# Mutating a nanobody against Salmonella TorD

The target is the molecular chaperone TorD from Salmonella enterica.

Target sequence: MIKQPALAQEQYACVYAWLALLEQKIAALSLRQDAQLELAADFCGLFLMTDKKSALPYASQYPQQEPGMIKHLLLEAGMEVNDDFKEPADHLAIYLELLSHLHFSLGESFQQRRMNKLRQKTLSSLLEWLPEFTNNCLKHDPYGFYAALSQLLLAIVRFDDGKEDLSIVAVE

Starting nanobody, numbered sequentially like the target: EVQLQASGGGLVQAGGSLRLSCAASRSLSSFPIMGWYRQAPGKQRELVASIGSLALIFYPDSVKGRFAISRDNAENTVYLQMNSLKPEDTAVYYCNTIDFRGQQFWGQGTQVTVSS

Predicted starting complex, target first:
């Protein structure tokens, strides 16, 4: 019943702190006349431009010891990348959608233990580079919206990495 | 809430093809995962395909290479193209989705019967 209560309290504190910061940054943007254009420019500079002041959201942009790990994880999960997806297969979006599918499979899959093991491997693979990605967002995001969002993401991923059986109980 | 309308089932000879459709009453952008399940008499319901809102598609080995799932966001519809059908594919097929709160929604089943 009371699984990881101390970890859960720290994770709630971290999540609420980052959500409060994000709310304040959104509120400040609502006072600006060109907020959408500024956020789009920040997005392009951080995530689409290849320069030293970016935070490209691909695993291959960061030092790691296991090239191609995400492709292996997709094969173990029986998954394919849709032809309509135009980014590389090691894009952050692939990791996040894979985690989403694995969490849903834990509720409906006949191989819940296998899917949980894949979830743990996927989180471990993501955490090999996600902290550096979020640090680059912190360093290079001029306004700080994407920096705050990336820090919230890192906190959520670390929380998920610390869970064992909570996903089965916490679904719904 | 969302309503899912499944259609396209029927009787087909082995080796034939069918295309199932699942029309949603709301934008597909509201649903991170949509899928097709099937249940044959006396068997447990099984997932036969799922598609994420961004990139990922899943097929179990029993249908891989024969079935193709796709989504059309403009039509709010998910399709299941079933080729090279076998008598073992005979089942009631259900479409399903899950919203961002984790609540699942099921369509009515559509019968697929594959004669030998």
């Amino acid at each position: 019943m009371i699984k990881q209560p101390a970890l859960a309290q720290e994770q709630y504190a971290c999540v609420y702190a980052w959500l409060a910061l994000l709310e304040q940054k959104i509120a400040a943007l609502s006072l600006r006349q060109d907020a959408q254009l500024e956020l789009a420019a920040d997005f392009c500079g951080l995530f689409l431009m290849t320069d030293k002041k970016s935070a490209l959201p691909y695993a291959s942009q960061y030092p790691q010891q296991e090239p191609g790990m995400i492709k292996h994880l997709l094969l173990e999960a029986g998954m394919e990348v849709n032809d309509d997806f135009k980014e590389p297969a090691d894009h952050l979006a692939i990791y996040l959608e894979l985690l989403s599918h694995l969490h849903f499979s834990l509720g409906e899959s006949f191989q819940q233990r296998r899917m949980n093991k894949l979830r743990q491997k996927t989180l471990s693979s993501l955490l090999e580079w996600l902290p550096e990605f979020t640090n680059n967002c912190l360093k290079h995001d001029p306004y700080g919206f994407y920096a705050a969002l990336s820090q919230l993401l890192l906190a959520i991923v670390r929380f998920d990495d610390g869970k064992e059986d909570l996903s089965i109980v916490a679904v719904e | 809430e969302v309503q899912l309308q499944a259609s396209g089932g029927g009787l087909v000879q082995a080796g034939g093809s069918l295309r199932l459709s699942c029309a949603a009453s709301r934008s597909l952008s509201s649903f991170p995962i949509m899928g097709w399940y099937r249940q044959a008499p006396g068997k447990q319901r099984e997932l036969v395909a799922s598609i994420g809102s961004l990139a990922l598609i899943f097929y179990p080995d029993s249908v891989k290479g024969r079935f193709a799932i796709s989504r059309d966001n403009a039509e709010n519809t998910v399709y299941l193209q079933m080729n090279s059908l076998k008598p073992e594919d005979t089942a009631v097929y259900y479409c399903n989705t899950i919203d961002f709160r984790g609540q699942q929604f099921w369509g009515q089943g559509t019968q697929v019967t594959v004669s030998s």

All structures and effects on binding here are computed predictions, not measurements.

## 1. I57T and Y59H

In the binder's CDR2, I57 pairs backbones with target E80 and rests on target N82, while Y59 lies against E80. The predicted verdict on I57T with Y59H is essentially unchanged binding, so the starting design remains the running best.

T57 keeps the backbone pairing, but both side-chain contacts fade. New contacts from binder Y37 and S50 to target F104, and from S50 to target H101, may compensate.

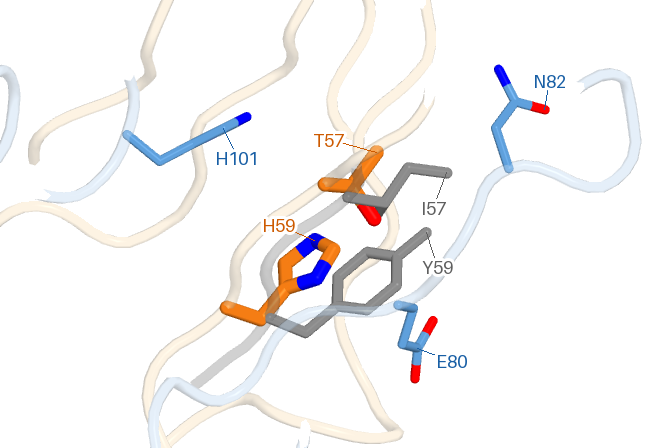
I57T and Y59H near target E80, N82 and H101, with old side chains gray, new ones orange and target residues blue. The close-ups each come from a single predicted structure, whose polar contacts are dashed; the text goes by what most predictions agree on, which may be fewer bonds.

## 2. I51L, S53P and L56I

In CDR2, I51 grazes target N82, and the backbones of S53 and L56 hydrogen-bond to target E97. L56 also nestles among target L74, M79, V81, I94, E97, L98 and H101. This mutant's predicted affinity drops sharply.

No reliable pose emerges. Proline lacks a backbone NH and isoleucine branches earlier than leucine, so either could disturb the loop's fit.

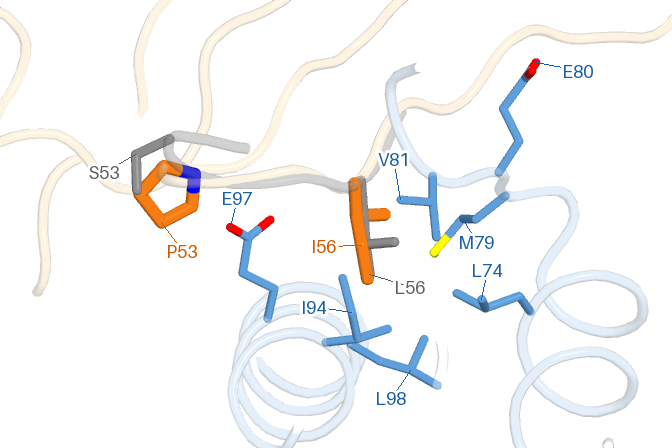
L56I and S53P with target L74, M79, V81, I94, E97 and L98.

## 3. A55M and I98M

A55 in CDR2 touches target F85 and makes backbone hydrogen bonds to target N82 and E97, while I98 in CDR3 leans on target F104. If you make A55M and I98M, predicted binding goes down.

The mutant cannot be placed with confidence. Methionine may be too long for the space around A55, though I98M could also contribute.

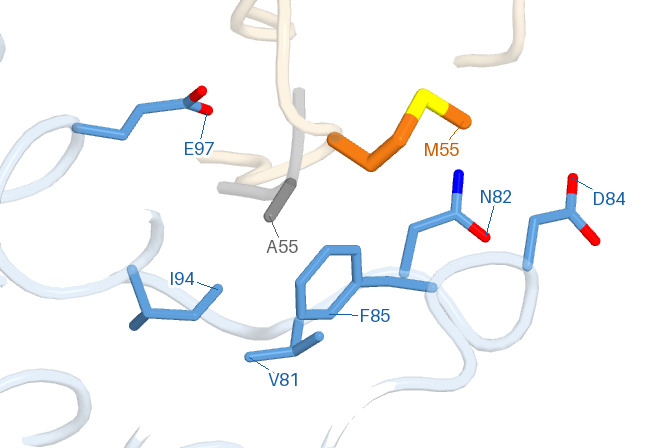
A55M with target N82, F85, I94 and E97.

## 4. L54R and I57L

Binder L54 contributes a backbone hydrogen bond to target E97, and I57 sits along target E80 and N82. The computed verdict on L54R with I57L is improved binding, and this mutant becomes the running best.

Both positions keep their contacts, and R54 adds packing on target F85. Binder A55 also reaches target I94, and F58 reaches target H101. A snugger CDR2 probably explains the gain, which cannot be assigned to either substitution alone.

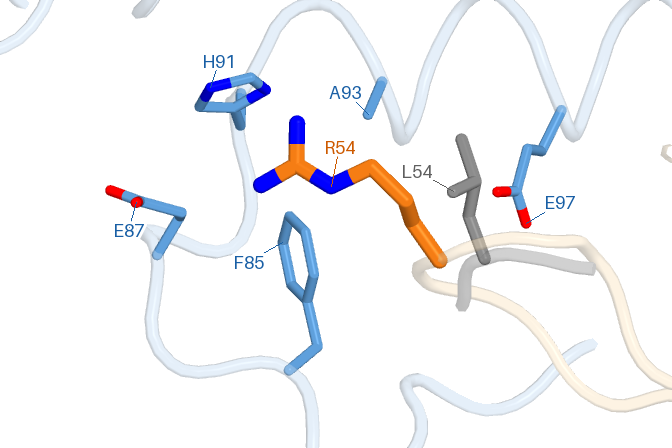
L54R with target F85, E87, A93 and E97.

## 5. S53A and Y59H

The backbone of binder S53 bonds to target E97, and Y59 lies on target E80. The variant's predicted affinity is roughly maintained, and the running best stands.

A53 and H59 only brush the target, while binder A55 picks up target A93. Neither original side chain seems essential here.

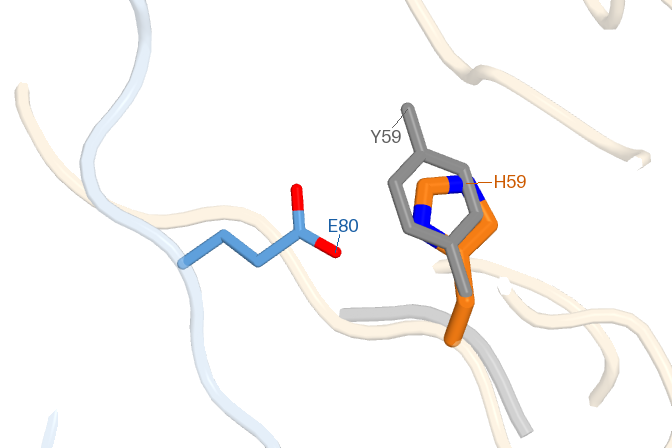
Y59H beside target E80.

## 6. I51P, S53N and F58I

Binder I51 skims target N82, S53 bonds to target E97, and F58 covers target G78 and H101. With I51P, S53N and F58I, predicted binding goes far down.

There is no trustworthy pose to read. Proline may distort the strand entering CDR2, and isoleucine cannot supply the flat face of F58.

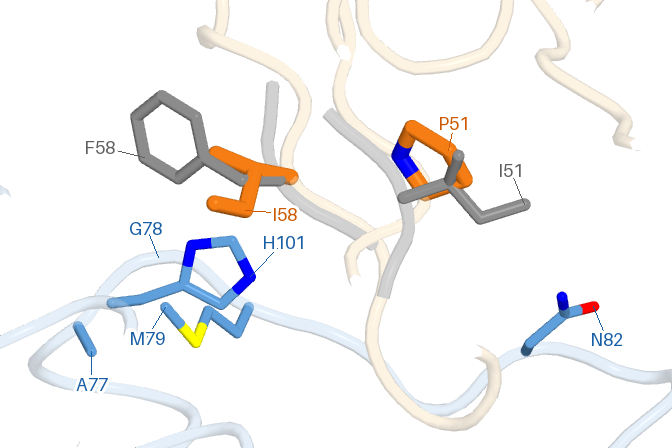
F58I and I51P with target G78, M79, N82 and H101.

## 7. R54M and L57Q

Binder R54 touches target F85 and L57 touches target N82, and both make backbone hydrogen bonds. The predicted verdict on R54M with L57Q is reduced binding.

M54 trades F85 for target A93, and both new residues hydrogen-bond to N82. Bonds to an exposed polar residue compete with water, so they may not repay the lost packing on F85.

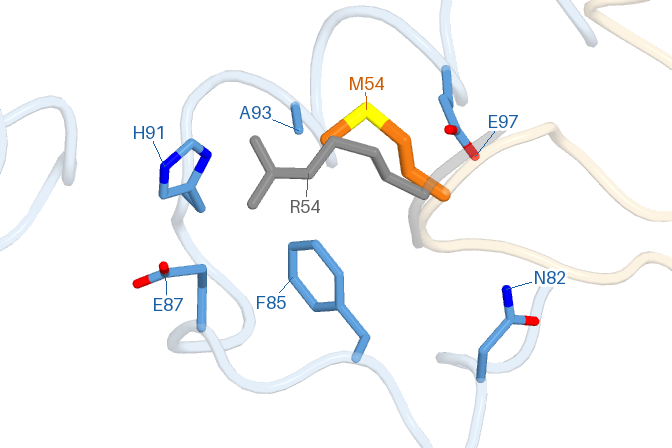
R54M with target N82, F85, A93 and E97.

## 8. I51Y and R54N

Binder I51 has only a glancing contact with target N82, whereas R54 rests on target F85. The I51Y, R54N variant's computed affinity decreases.

Y51 hydrogen-bonds to N82. The shorter N54 keeps its backbone bond to target E97 but misses F85, and binder A55 leaves target I94. Again, a polar contact seems a poor exchange for packing.

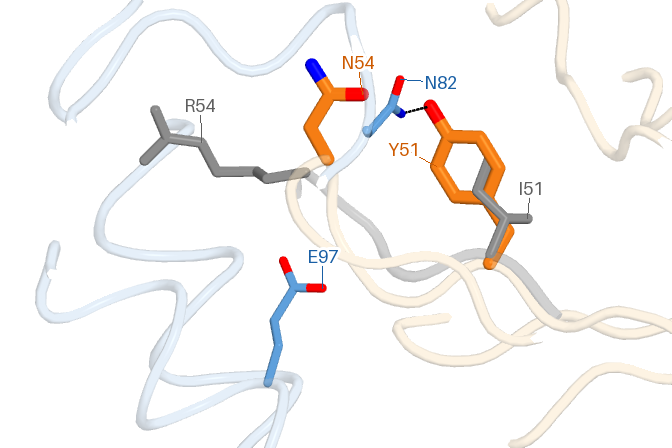
R54N and I51Y near target N82 and E97, with the old binder laid onto the new pose.

## 9. P32I and Q104R

Neither P32 in CDR1 nor Q104 in CDR3 touches the target steadily in the running best. If you make P32I and Q104R, predicted binding goes up, and both are carried forward.

I32 packs on target F104, R104 hydrogen-bonds to that residue's backbone, and binder I33 gains target H101. A firmer hold on this helix apparently outweighs the contacts lost from binder A55 to target I94 and from F58 to H101.

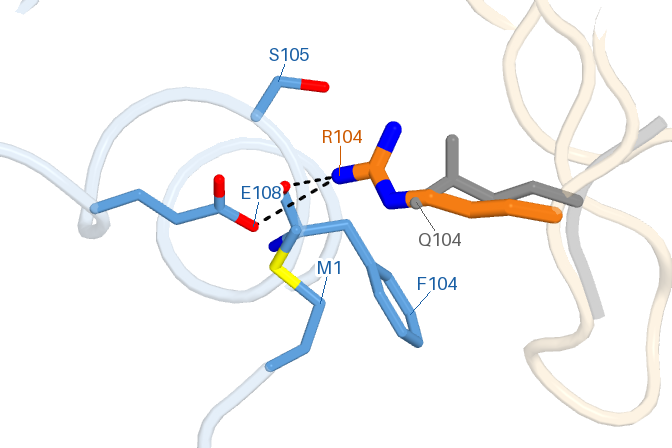
Q104R with target F104, S105 and E108.

## 10. I32N, I33T and L56I

Binder I32 and I33 cover target F104, with I33 also on target H101, while L56 fills the hydrophobic pocket beside target E97. The predicted verdict on I32N, I33T and L56I is greatly reduced binding.

N32 bonds to target S100, T33 has no lasting contact, and I56 loses target L74, V81 and I94. Weakening both nonpolar patches at once likely accounts for the fall.

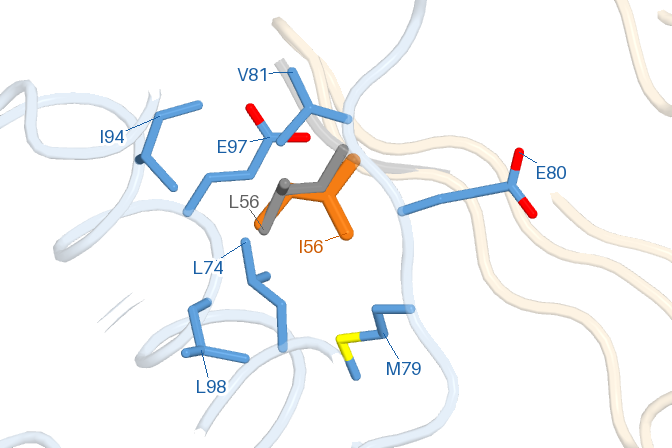
L56I with target L74, M79, V81, I94 and L98.

## 11. S53A and A55G

Binder S53 now hydrogen-bonds to target E97 through its side chain, and A55 sits against target F85. The S53A, A55G variant's predicted affinity decreases steeply.

Both positions make backbone bonds, but F85 loses contact with binder residues 54 and 55, and L56 slips off target I94. Since S53A was tolerated in mutant 5, suspicion falls on glycine, which removes a methyl group and may loosen the loop.

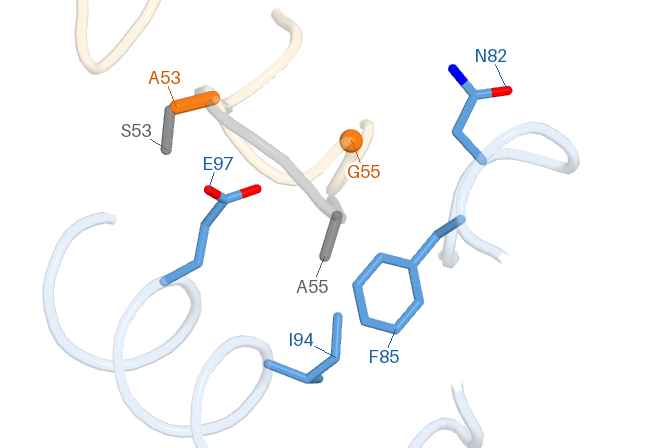
A55G and S53A with target N82, F85, I94 and E97.

## 12. A55G and F58Y

Binder A55 touches target F85, and F58 spans target G78, M79 and L106. Make A55G and F58Y, and computed binding falls a long way.

Y58 preserves the ring's contacts, while the losses at F85 and target I94 recur. That points again to A55G. Together with mutant 3, it suggests a space sized for alanine.

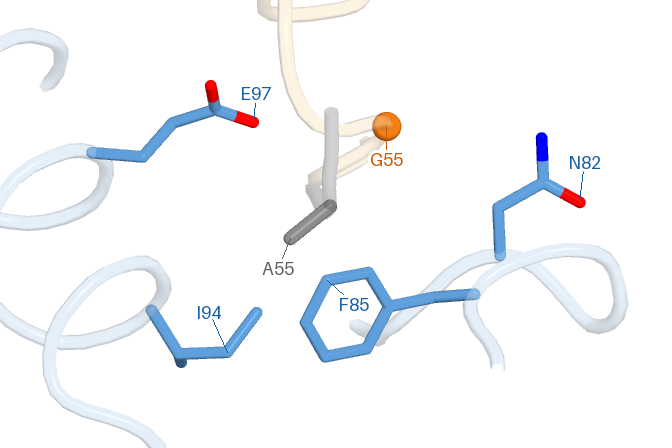
A55G with target N82, F85, I94 and E97.

## 13. L57E and F58N

Binder L57 runs along target E80 and N82, next to F58 on target G78, M79 and L106. The predicted verdict on L57E with F58N is much weaker binding.

E57 bonds to N82 but brings a negative charge close to E80. N58 bonds to target H101 while giving up G78 and L106, and binder R104 loses its hydrogen bond. Repulsion and the missing ring are both plausible causes.

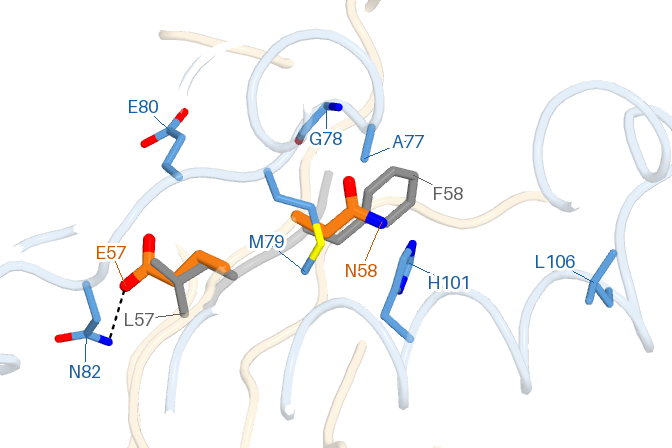
L57E and F58N with target G78, M79, E80, N82, H101 and L106.

## 14. I33K, S53R and R54I

Binder I33 lies on target H101 and F104, S53 bonds to target E97, and R54 meets target F85 and E97. This variant's predicted affinity increases, making it the running best.

K33 hydrogen-bonds to H101, R53 holds E97 through its backbone, and I54 packs on both F85 and E97. Binder Y37, in the framework, gains a bond to target E108, and F58 adds target A77 and H101, although R104 loses its bond. The benefit probably comes from this wider footprint, and no single substitution can claim it.

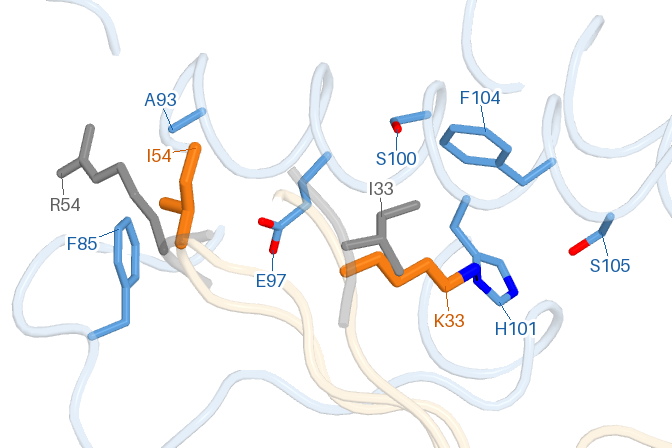
R54I and I33K with target F85, E97, H101 and F104.

## 15. K33Y and Y59W

Binder K33 bonds to target H101, while Y59 pairs backbones with target G78 and rests on target E80. With K33Y and Y59W, predicted binding goes down.

Y33 engages target E97, S100, H101 and F104, and W59 keeps the old contacts. Binder F58 loses target A77, but otherwise the contacts do not explain the decline.

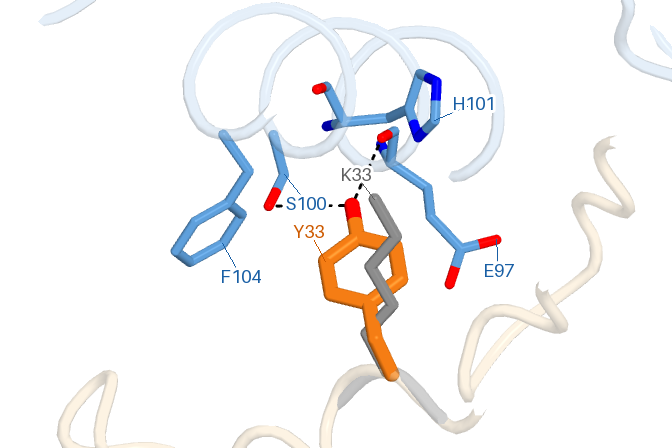
K33Y with target E97, S100, H101 and F104.

## 16. L56I and I98D

Binder L56 occupies the pocket, and I98 touches target F104. The computed verdict on L56I with I98D is reduced binding.

I56 again falls short of target V81 and I94, and D98 makes no steady contact. The bonds from binder K33 and Y37 also disappear. Isoleucine probably fills the pocket less well, and aspartate is a poor partner for a phenyl ring.

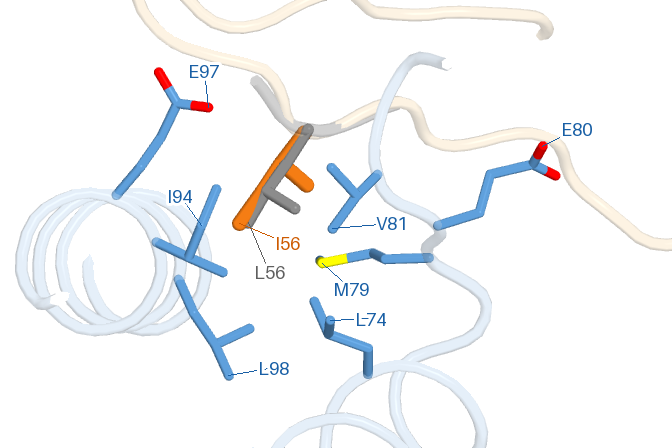
L56I with target L74, M79, V81, I94 and L98.

## 17. L56Y and Y59L

Binder L56 reaches the pocket's nonpolar lining, and Y59 holds target G78 and E80. The L56Y, Y59L variant's predicted affinity drops markedly.

Y56 touches only target M79 and E97, suggesting that its ring is too bulky to enter. L59 loses both the backbone pairing and E80.

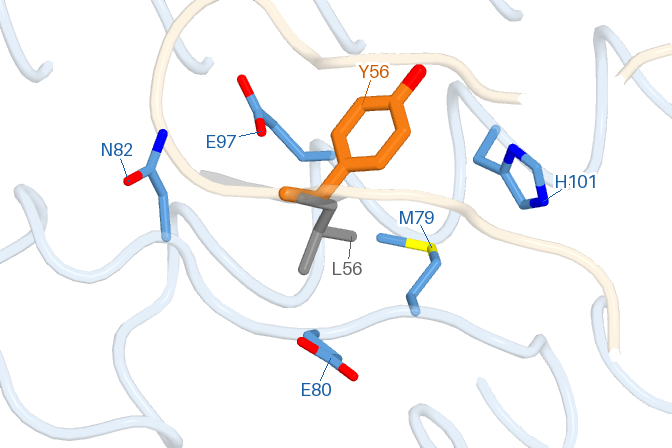
L56Y near target M79, E97 and H101, with the old binder laid onto the new pose.

## The best design

Mutant 14 is the best overall, carrying P32I, I33K, S53R, L54I, I57L and Q104R. Its modelled interface is confident, and it is predicted to bind far better than the starting design.

Final sequence: EVQLQASGGGLVQAGGSLRLSCAASRSLSSFIKMGWYRQAPGKQRELVASIGRIALLFYPDSVKGRFAISRDNAENTVYLQMNSLKPEDTAVYYCNTIDFRGQRFWGQGTQVTVSS

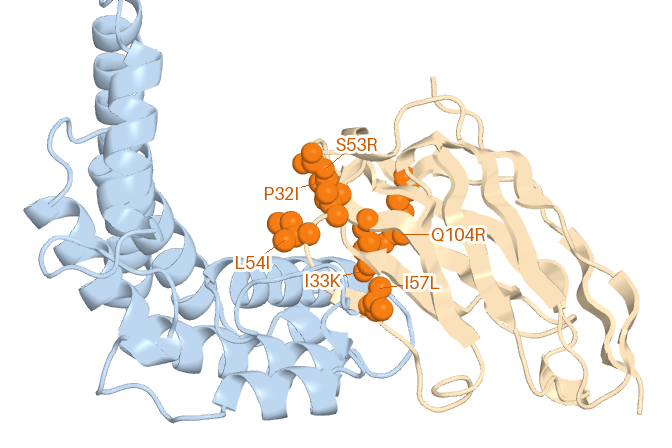
The final complex, with the target pale blue, the binder pale orange and side chains that differ from the start as orange spheres.

## What TorD wants from a binder

The predictions favor a CDR2 whose backbone grips target E97 and pairs with target G78, E80 and N82. They favor leucine at binder position 56, in the pocket formed by target L74, M79, V81, I94 and L98. Target F85 is best served by alanine at 55 and a side chain at 54 that packs against it, such as isoleucine or arginine. Leucine suits 57 and phenylalanine suits 58, while 53 accepts several side chains.

Around target F104, the predictions favor nonpolar residues at binder positions 32 and 98. The best design adds hydrogen bonds from K33 to target H101 and from Y37 to target E108.

The substitutions to avoid, though all were tested alongside others, are glycine or methionine at 55, isoleucine or tyrosine at 56, proline at 51 or 53, acids at 57 or 98, and loss of the ring at 58. Extra hydrogen bonds generally do not make up for lost nonpolar packing in these predictions.